# A nanobody against a MecI-family transcriptional regulator

The target, a MecI-family regulator from an Actinomycetota bacterium (possibly one domain of it): MAREPVLESAVMATLWDTSVWMTPGDMQPRLPGDLALTTVGTVMSRLWRKGLLIRQKRGRAYEYRPAESREEYTAQRMSEILTAAREPSVALHRFIELLPHRDRRNLRRALEREDS

The starting nanobody: EVQLVESGGGLVQPGGSLRLSCTTSTSARSLKALGWYRQAPGKQRELVASIGRFGYKSYADSMKGRFTISRDNARNTVFLEMNNLTTEDTAVYYCNALKAVDSGGIGEYWGQGTQVTVSS

Folding the sequences together gives this model.
Amino acid sequence: MAREPVLESAVMATLWDTSVWMTPGDMQPRLPGDLALTTVGTVMSRLWRKGLLIRQKRGRAYEYRPAESREEYTAQRMSEILTAAREPSVALHRFIELLPHRDRRNLRRALEREDS
Amino acid sequence: EVQLVESGGGLVQPGGSLRLSCTTSTSARSLKALGWYRQAPGKQRELVASIGRFGYKSYADSMKGRFTISRDNARNTVFLEMNNLTTEDTAVYYCNALKAVDSGGIGEYWGQGTQVTVSS
């Protein structure tokens, strides 16, 4: 049985990949498992409440699109993980140590551009 | 509480253009998304365009190519440029904003709307 974070991630990935507005009915056959329509609707409504989706009414149902790109969502998730750490500065230093040299160089250049 | 004030609506001939503006009372950088919706008489309010914090844009399919959304965070303003207008674009246009609230959810805020009328 899919856990809620896995299902939320699957919904977001589907919406980014398809580039179309989707109702829960449109989404349901694209998700793994035999999920009830109401379950898919609850997940999409929750994503909208979190500000990850925008929506509009079409008839009696809502259809949804992402509010942000995949990269913007990823950056927000990274920020949330960092700020939830007991010592965010230590966590950040460890993260930087895991980066390849190329990524560290790119990060340094990006920071220098913000400081100029 | 986010207050949104639209401007730039009016009467225009078919084929014409208008630029709508919406000023936010809160720093635009703090808003997760800004957007434009419209409602024609007897119809449901429908999305026109949305723009995310970092510039990711979404348009309703019928508006693609004719309408452009943009934001100026320094002026706390979102814009909608509308080109090649037809009578079917006649509606009240509403500014919309999404903001994270302290209770852990998202707040959705609406302006009072600005009328766009396309007629010969």
């Amino acid at each position: 049985m899919a856990r809620e974070p896995v299902l939320e991630s699957a919904v977001m990935a589907t919406l980014w990949d398809t580039s179309v507005w989707m109702t829960p009915g449109d989404m349901q056959p694209r998700l793994p498992g035999d999920l009830a329509l109401t379950t898919v609707g609850t997940v999409m409504s929750r994503l909208w409440r979190k500000g990850l989706l925008i929506r509009q009414k079409r008839g009696r149902a809502y259809e949804y699109r992402p509010a942000e790109s995949r990269e913007e969502y990823t950056a927000q998730r990274m920020s949330e993980i960092l700020t939830a750490a007991r010592e965010p500065s230590v966590a950040l230093h460890r993260f930087i140590e895991l980066l390849p040299h190329r990524d560290r160089r790119n990060l340094r250049r990006a920071l220098e551009r913000e400081d100029s | 509480e986010v207050q949104l004030v639209e401007s730039g609506g009016g009467l225009v001939q078919p084929g014409g253009s208008l630029r709508l503006s919406c000023t936010t009372s809160t720093s635009a950088r703090s808003l997760k998304a800004l957007g434009w919706y419209r409602q024609a008489p007897g119809k449901q309010r429908e999305l026109v365009a949305s723009i995310g914090r970092f510039g990711y844009k979404s348009y309703a399919d019928s508006m693609k190519g004719r309408f452009t959304i943009s934001r100026d965070n320094a002026r706390n303003t979102v814009f909608l440029e509308m080109n090649n207008l037809t009578t079917e674009d006649t509606a009240v246009y509403y500014c919309n904003a999404l903001k994270a609230v302290d209770s852990g959810g998202i707040g959705e805020y609406w302006g009072q709307g600005t009328q766009v009328t396309v007629s010969s």

Residues are numbered sequentially along each chain, with no antibody scheme. All structures and outcomes here come from computation, not experiment.

On the target, the site runs from helical W48–K50 through G51 to strands carrying I54 and R65, then along the A67–S69 loop to helical E72 and Q76, with W21 to one side. The nanobody starts with CDR1 at target G51, E68 and Q76, CDR2 along the strands and loop, CDR3 against R49–G51, and its framework on W21. Each trial is compared with the reference, the best design so far.

## The CDR2 face and its neighbours

Trial 1 is S58V, at a CDR2 serine that only grazes target I54 and P66. Predicted affinity goes up, and the variant becomes the reference. Valine packs against target W21, I54 and R65, probably because its branched, nonpolar side chain suits this greasy patch better than a small hydroxyl does.

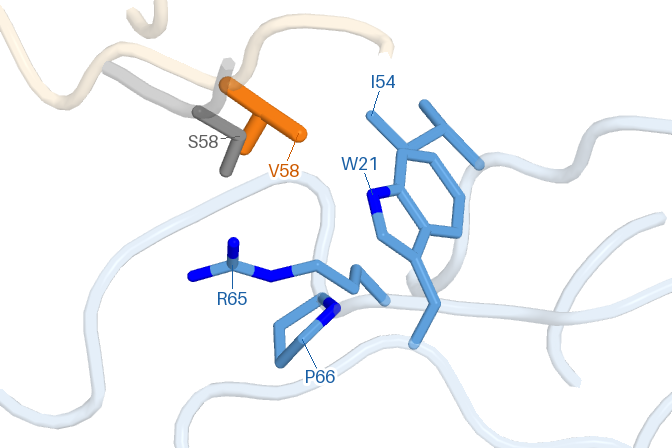
S58V beside target W21, I54, R65 and P66, with the old side chain gray, the new one orange and target residues blue. These views use one predicted model apiece and draw its polar contacts as dashes; the text goes by what most predictions agree on, which may be fewer bonds.

Trial 2, Y56S, replaces a tyrosine that hydrogen-bonds to target R65 and lies along A67, E68 and S69. The complex shows severely impaired binding in the prediction, and the model cannot place the binder reliably. Serine keeps a hydroxyl but lacks the ring and the reach, which this reference seems to need.

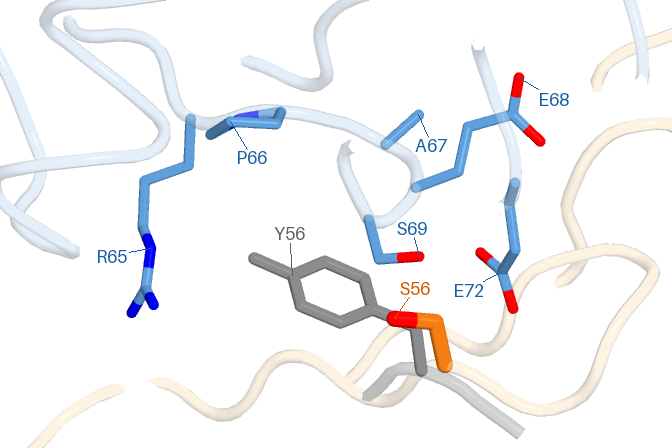
Y56S with target R65–S69 and E72.

Trial 3 puts threonine at the same spot over target R65 and A67–S69. Relative to the reference, Y56T is predicted to bind far worse. Again no dependable pose emerges, so an extra methyl group is apparently no substitute for the ring.

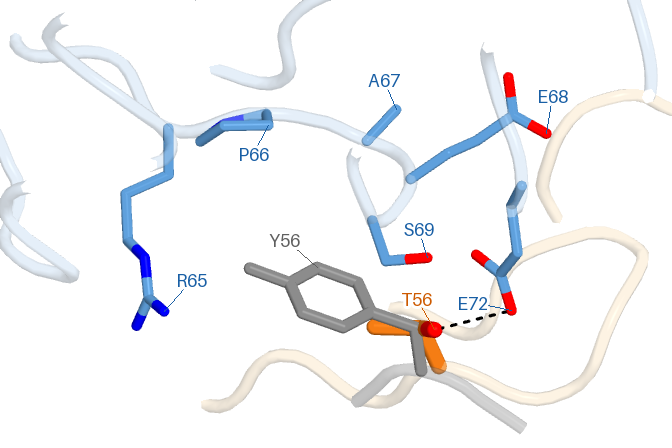
Y56T with target R65–S69 and E72.

Trial 4 is K32N/G52R/F54S/I106A. In the reference, K32 forms a salt bridge with target E68 and packs on G51, while G52 brushes A67 and E72. F54 rests on target E72, with a backbone hydrogen bond, and I106 sits against K50 and G51. The combination is likely a large setback. Its placement is uncertain, and no single substitution can be blamed.

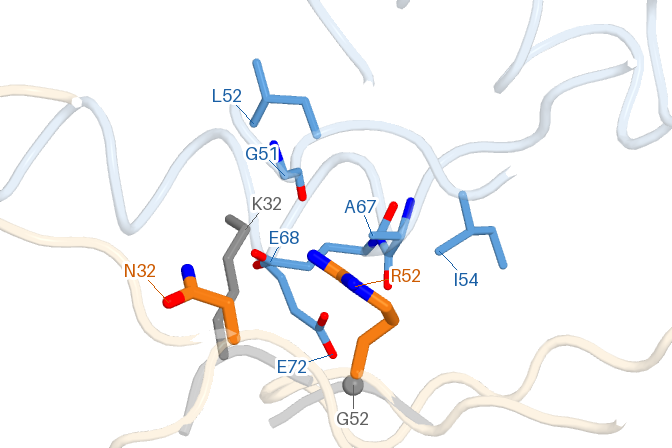
G52R and K32N laid onto the earlier design's pose, near target G51, I54, A67, E68 and E72.

In trial 5 the binder is changed by G52K/F54S/V58A/I106A, which alters those same contacts of G52, F54 and I106 and shortens the valine on target W21, I54 and R65. What follows for predicted binding is impairment. The nanobody docks differently: K52 reaches the backbone of target L31 and G33 and forms a salt bridge with D34, and S54 also hydrogen-bonds to D34. A58 meets target L37, and A106 has no lasting partner. Trimming several hydrophobic side chains may have loosened the original pose.

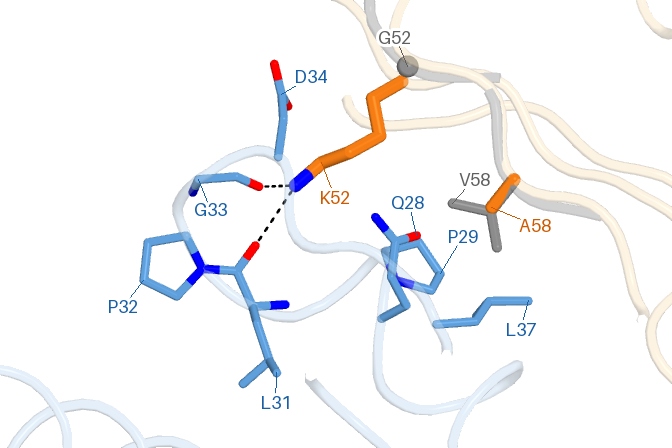
G52K and V58A, with the old binder laid onto the new pose, near target L31, G33, D34 and L37.

Trial 6, Y56M, puts a long, flexible side chain in place of the tyrosine on target R65 and A67–S69. Predicted affinity goes down, though less steeply than with serine or threonine, and the pose is unresolved. Methionine may recover some nonpolar bulk, but it offers neither a flat ring nor a hydroxyl.

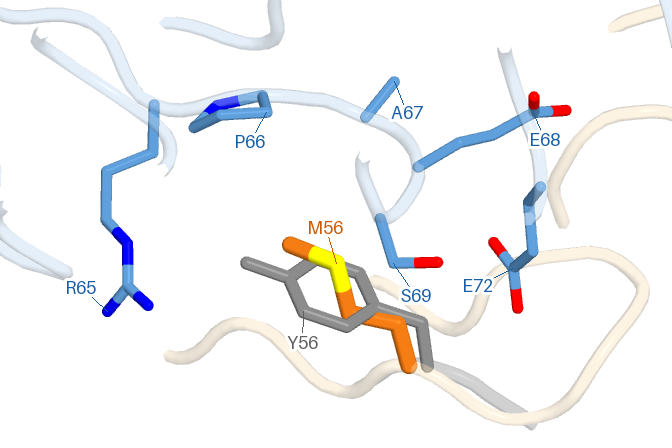
Y56M with target R65–S69 and E72.

Trial 7 is G52P, at the glycine that lightly touches target A67 and E72. Modelled binding is badly impaired, with no convincing pose. So slight a contact hardly explains the loss. More likely, CDR2 needs the space or backbone freedom that glycine allows.

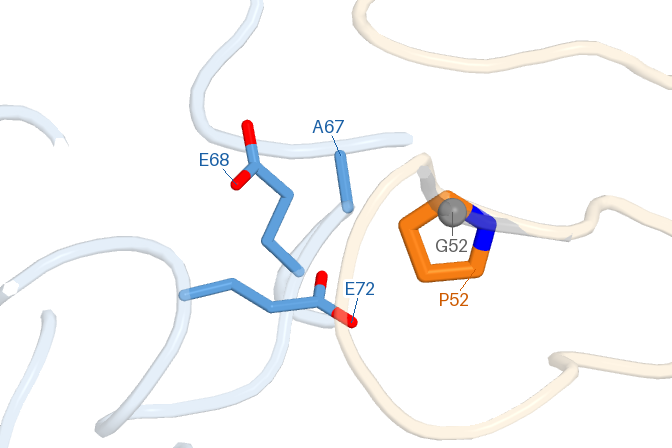
G52P laid onto the earlier design's pose, near target A67, E68 and E72.

Trial 8, R53Y, replaces an arginine that skims target E72 and Q76. The variant is expected to bind about as well as the reference, which stays in place. The tyrosine finds no steady partner, suggesting that this position contributes little here. In the framework, Y37 gains a hydrogen bond to the backbone of target R55, Q44 meets target K57, and L47 meets target I54, all without net benefit.

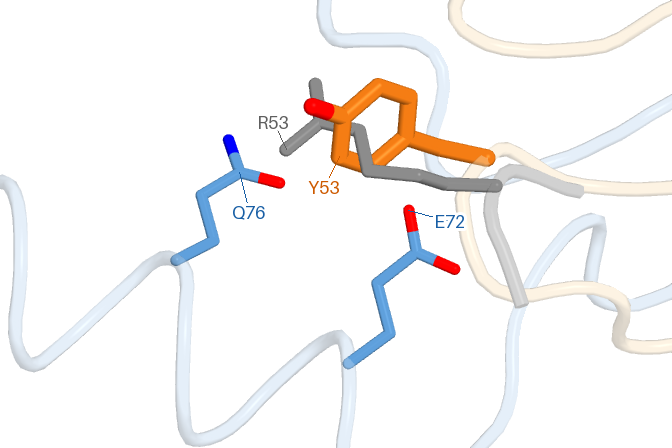
R53Y with target E72 and Q76.

Trial 9, Y56Q, offers an amide in place of the tyrosine spanning target R65 and A67–S69. It is likely a major setback, and the model settles on no pose. Glutamine can form hydrogen bonds, so that ability alone seems insufficient in this reference.

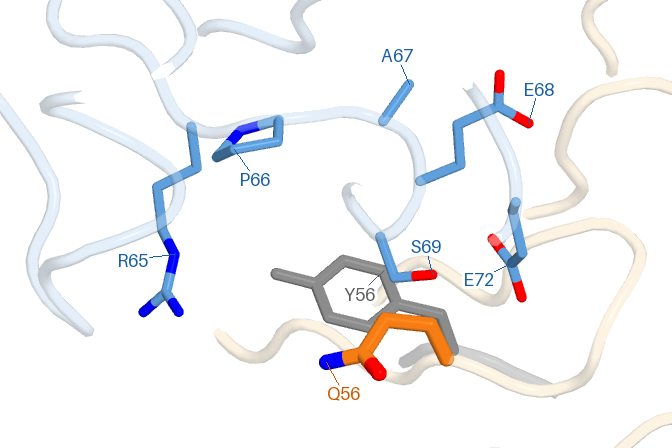
Y56Q with target R65–S69 and E72.

Trial 10 changes the binder by S50L/R53W/Y56R/I106V. S50 grazes target I54, R53 skims E72 and Q76, Y56 covers R65 and A67–S69, and I106 rests on K50 and G51. Predicted binding suffers heavily, and the docking is unreliable. Losing the tyrosine could account for that, although the other substitutions may contribute.

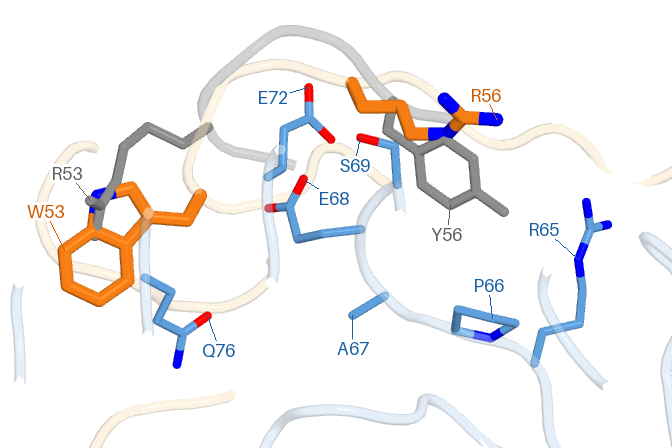
Y56R and R53W with target R65–S69, E72 and Q76.

Trial 11 is S50R/G52A/G55F/I106V. The CDR2 residues make only glancing contacts, S50 with target I54, G52 with A67 and E72, and G55 with E72, while I106 lies on K50 and G51. Predicted affinity falls sharply, leaving no trustworthy pose. Enlarging several small residues could crowd or reshape CDR2, but their effects cannot be separated.

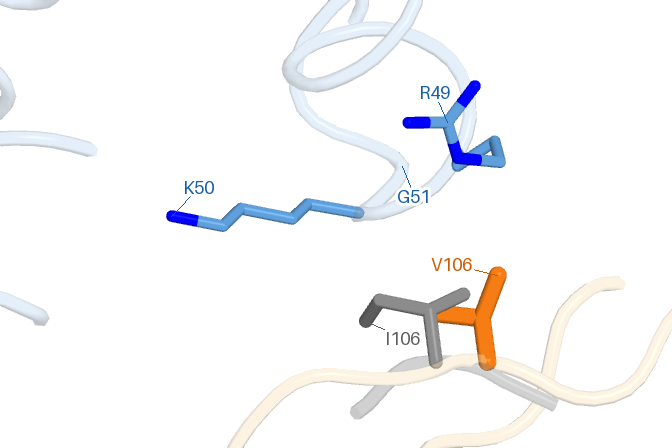
I106V with target R49, K50 and G51.

Trial 12, F54S/Y56S/V58A/I106A, shrinks the side chains that cover target E72, the A67–S69 loop, the W21/I54/R65 patch and K50–G51, respectively. The computed complex shows greatly impaired binding and has no well-defined geometry. This is consistent with Y56S alone, so it says little about the other substitutions.

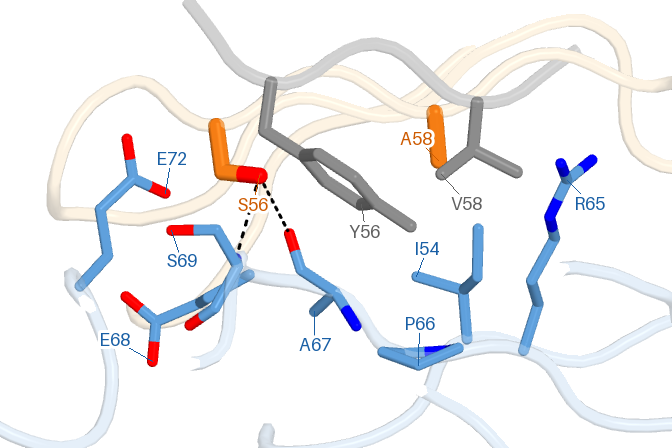
Y56S and V58A with target I54, R65–S69 and E72.

## CDR3 against the target's W48 helix

Trial 13 is G105D/I106G. G105 has no steady contact, and I106 packs on target K50 and G51. Relative to the reference, the variant is predicted to bind far better, and it takes over as the reference. D105 has no lasting partner either, and G106 just brushes target W48 and R49. Elsewhere, Y37 hydrogen-bonds to the backbone of target R55, and L47 and S50 pack on target I54.

Perhaps a reshaped CDR3 lets the framework settle against the strand, or the added negative charge suits this basic region. The contacts do not fully explain the gain, since those of Y37 and L47 also appear with R53Y, and neither substitution is tested alone.

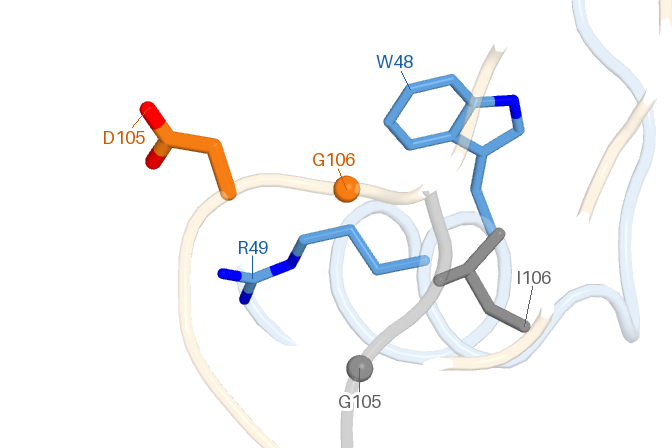
I106G and G105D, with the old binder laid onto the new pose, near target W48 and R49.

## The acidic edge at target E68 and E72

Trial 14 is A33I/R53D/F54S/D102T. In the new reference, A33 grazes target A67, R53 hydrogen-bonds to Q76, F54 packs on E72, and D102 has no regular partner. The set is likely an improvement and is carried forward. I33 packs on target G51 and A67, S54 hydrogen-bonds to E68, and binder E108 gains a salt bridge with target R55. T102 makes no steady contact.

There are apparent costs: D53 sits near the like charges of target E68 and E72, S50 loses its packing on target I54, and V58 leaves R65. The new packing and polar bonds may outweigh these, but the credit belongs to the set as a whole.

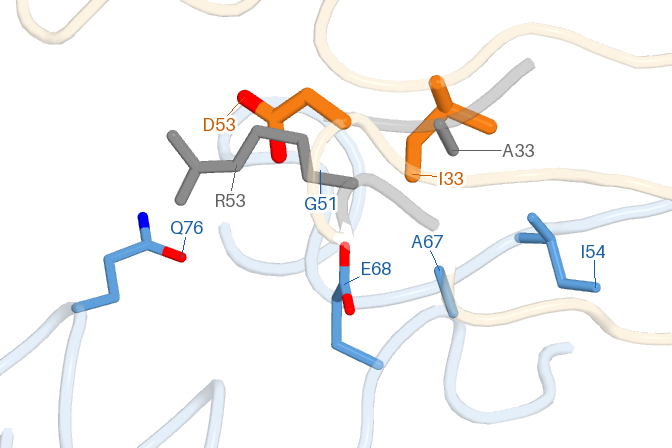
A33I and R53D with target G51, I54, A67, E68 and Q76.

Trial 15 applies Y56S to this reference, where the tyrosine still lies along target A67–S69 but no longer bonds to R65. There is essentially no net effect on predicted binding, so the tyrosine stays. Serine packs on target E68 and hydrogen-bonds to E72. V58 picks up target A67 as I33 releases it, and D53 moves away from E68. The contrast with trial 2 suggests that support elsewhere has made the ring dispensable.

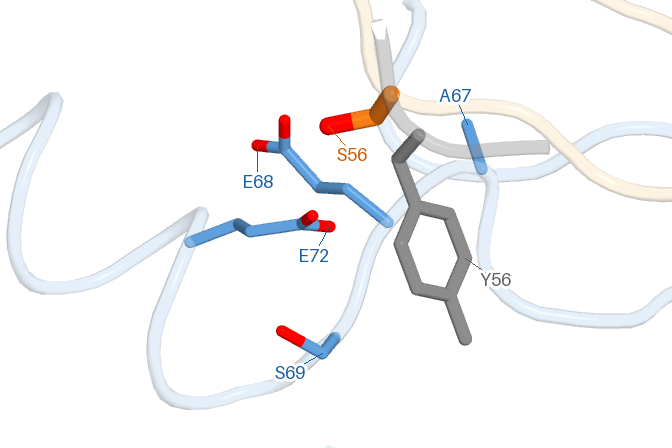
Y56S with target A67, E68, S69 and E72.

Trial 16 is K32S/D53K/Y56K/V58I. K32 now only skims target K50, G51 and Q76, D53 lies near E68 and E72, Y56 covers A67–S69, and V58 packs on I54. Predicted affinity goes down. K53 and S54 make backbone hydrogen bonds with target E68, and K56 packs on it, but neither lysine forms a salt bridge. I58 keeps target I54, and S32 grazes G51 and E68. Reduced coverage of the loop may matter, though the cause is not isolated.

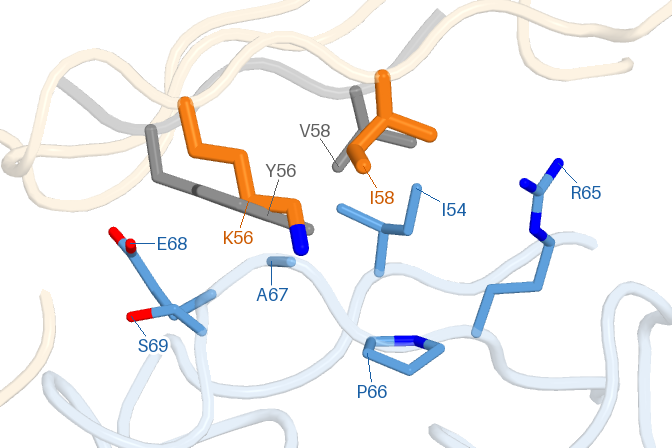
Y56K and V58I with target I54 and R65–S69.

## Around target G51 and A67

Trial 17, I33V, shortens the CDR1 side chain that bridges target G51 and A67. Modelled binding is about unchanged, and isoleucine is retained. Valine keeps G51 and loses A67, while binder L98 gains packing on target R49. Either branched side chain seems adequate here.

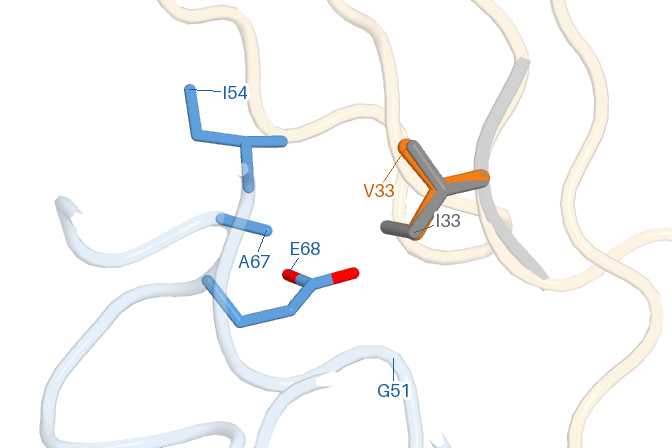
I33V with target G51, I54, A67 and E68.

Trial 18 is G52L/G107D. G52 lightly touches target E68, and G107 has no consistent contact. The variant is predicted to bind worse than the reference. L52 packs on target A67 and E68, while D107 finds no partner. I33 shifts from target A67 to I54, L47 loses target I54, and D53 moves away from E68. Leucine may be displacing its neighbours, although an effect of G107D on CDR3 cannot be excluded.

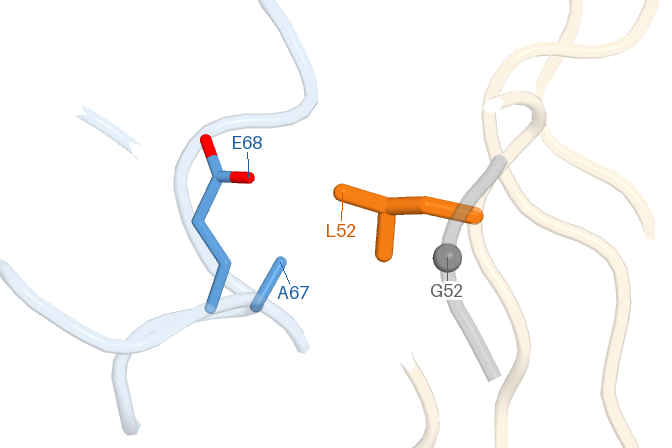
G52L with target A67 and E68.

Trial 19 is S54I/L98F, replacing the serine that hydrogen-bonds to target E68 and the leucine that packs on W48. It is likely a setback. The binder's new I54 rests on target E72, and F98 spreads over W48, R49 and G51. I33 gains target I54, but A100 loses K50. The wider packing may not repay the lost hydrogen bond and the disturbance to CDR3.

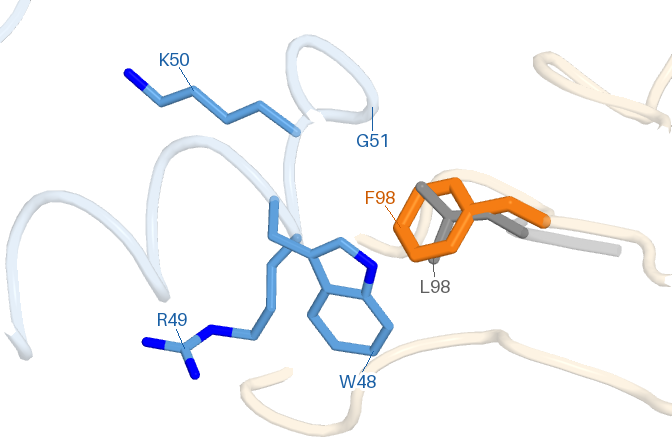
L98F with target W48, R49, K50 and G51.

## What the target wants

The best design overall comes from trial 14 and carries A33I/R53D/F54S/S58V/D102T/G105D/I106G. It is predicted to bind far better than the start, with moderate confidence in the modelled interface.

Its sequence: EVQLVESGGGLVQPGGSLRLSCTTSTSARSLKILGWYRQAPGKQRELVASIGDSGYKVYADSMKGRFTISRDNARNTVFLEMNNLTTEDTAVYYCNALKAVTSGDGGEYWGQGTQVTVSS

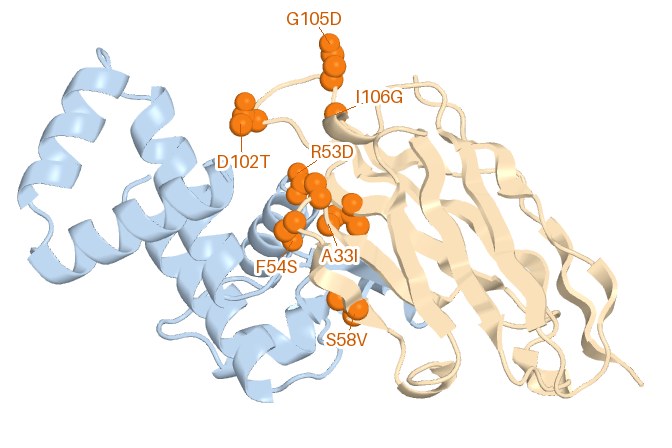
The whole final complex, with the target pale blue, the binder pale orange and side chains that differ from the start as orange spheres.

The predictions favor a binder that engages this site with its framework as well as its loops. Framework Y37, Q44 and L47 hydrogen-bond along target R55, G59 and Q56, respectively, with Q44 also packing on K57 and L47 on W21 and I54. In CDR3, L98 and E108 rest on target W48, A100 meets K50, and the acidic E108 pairs with R55.

They favor branched, nonpolar side chains at binder 58, over target I54, and at binder 33, over G51. Valine at 58 is the only gain traced to a single substitution. Aspartate at 105 with glycine at 106 is favored as a pair, and a small hydrogen-bond donor at 54 appears to suit target E68. Tyrosine is the safest choice at 56, along target A67–S69, although serine serves in the later interface. D53 arrives within a favorable set, and nothing shows that its charge helps.

The predictions argue against replacing binder G52, since every variant that does so fares worse, though only proline is tested alone. They also discourage removing Y56 before the rest of the interface is well supported, and adding bulk at 54 and 98 together.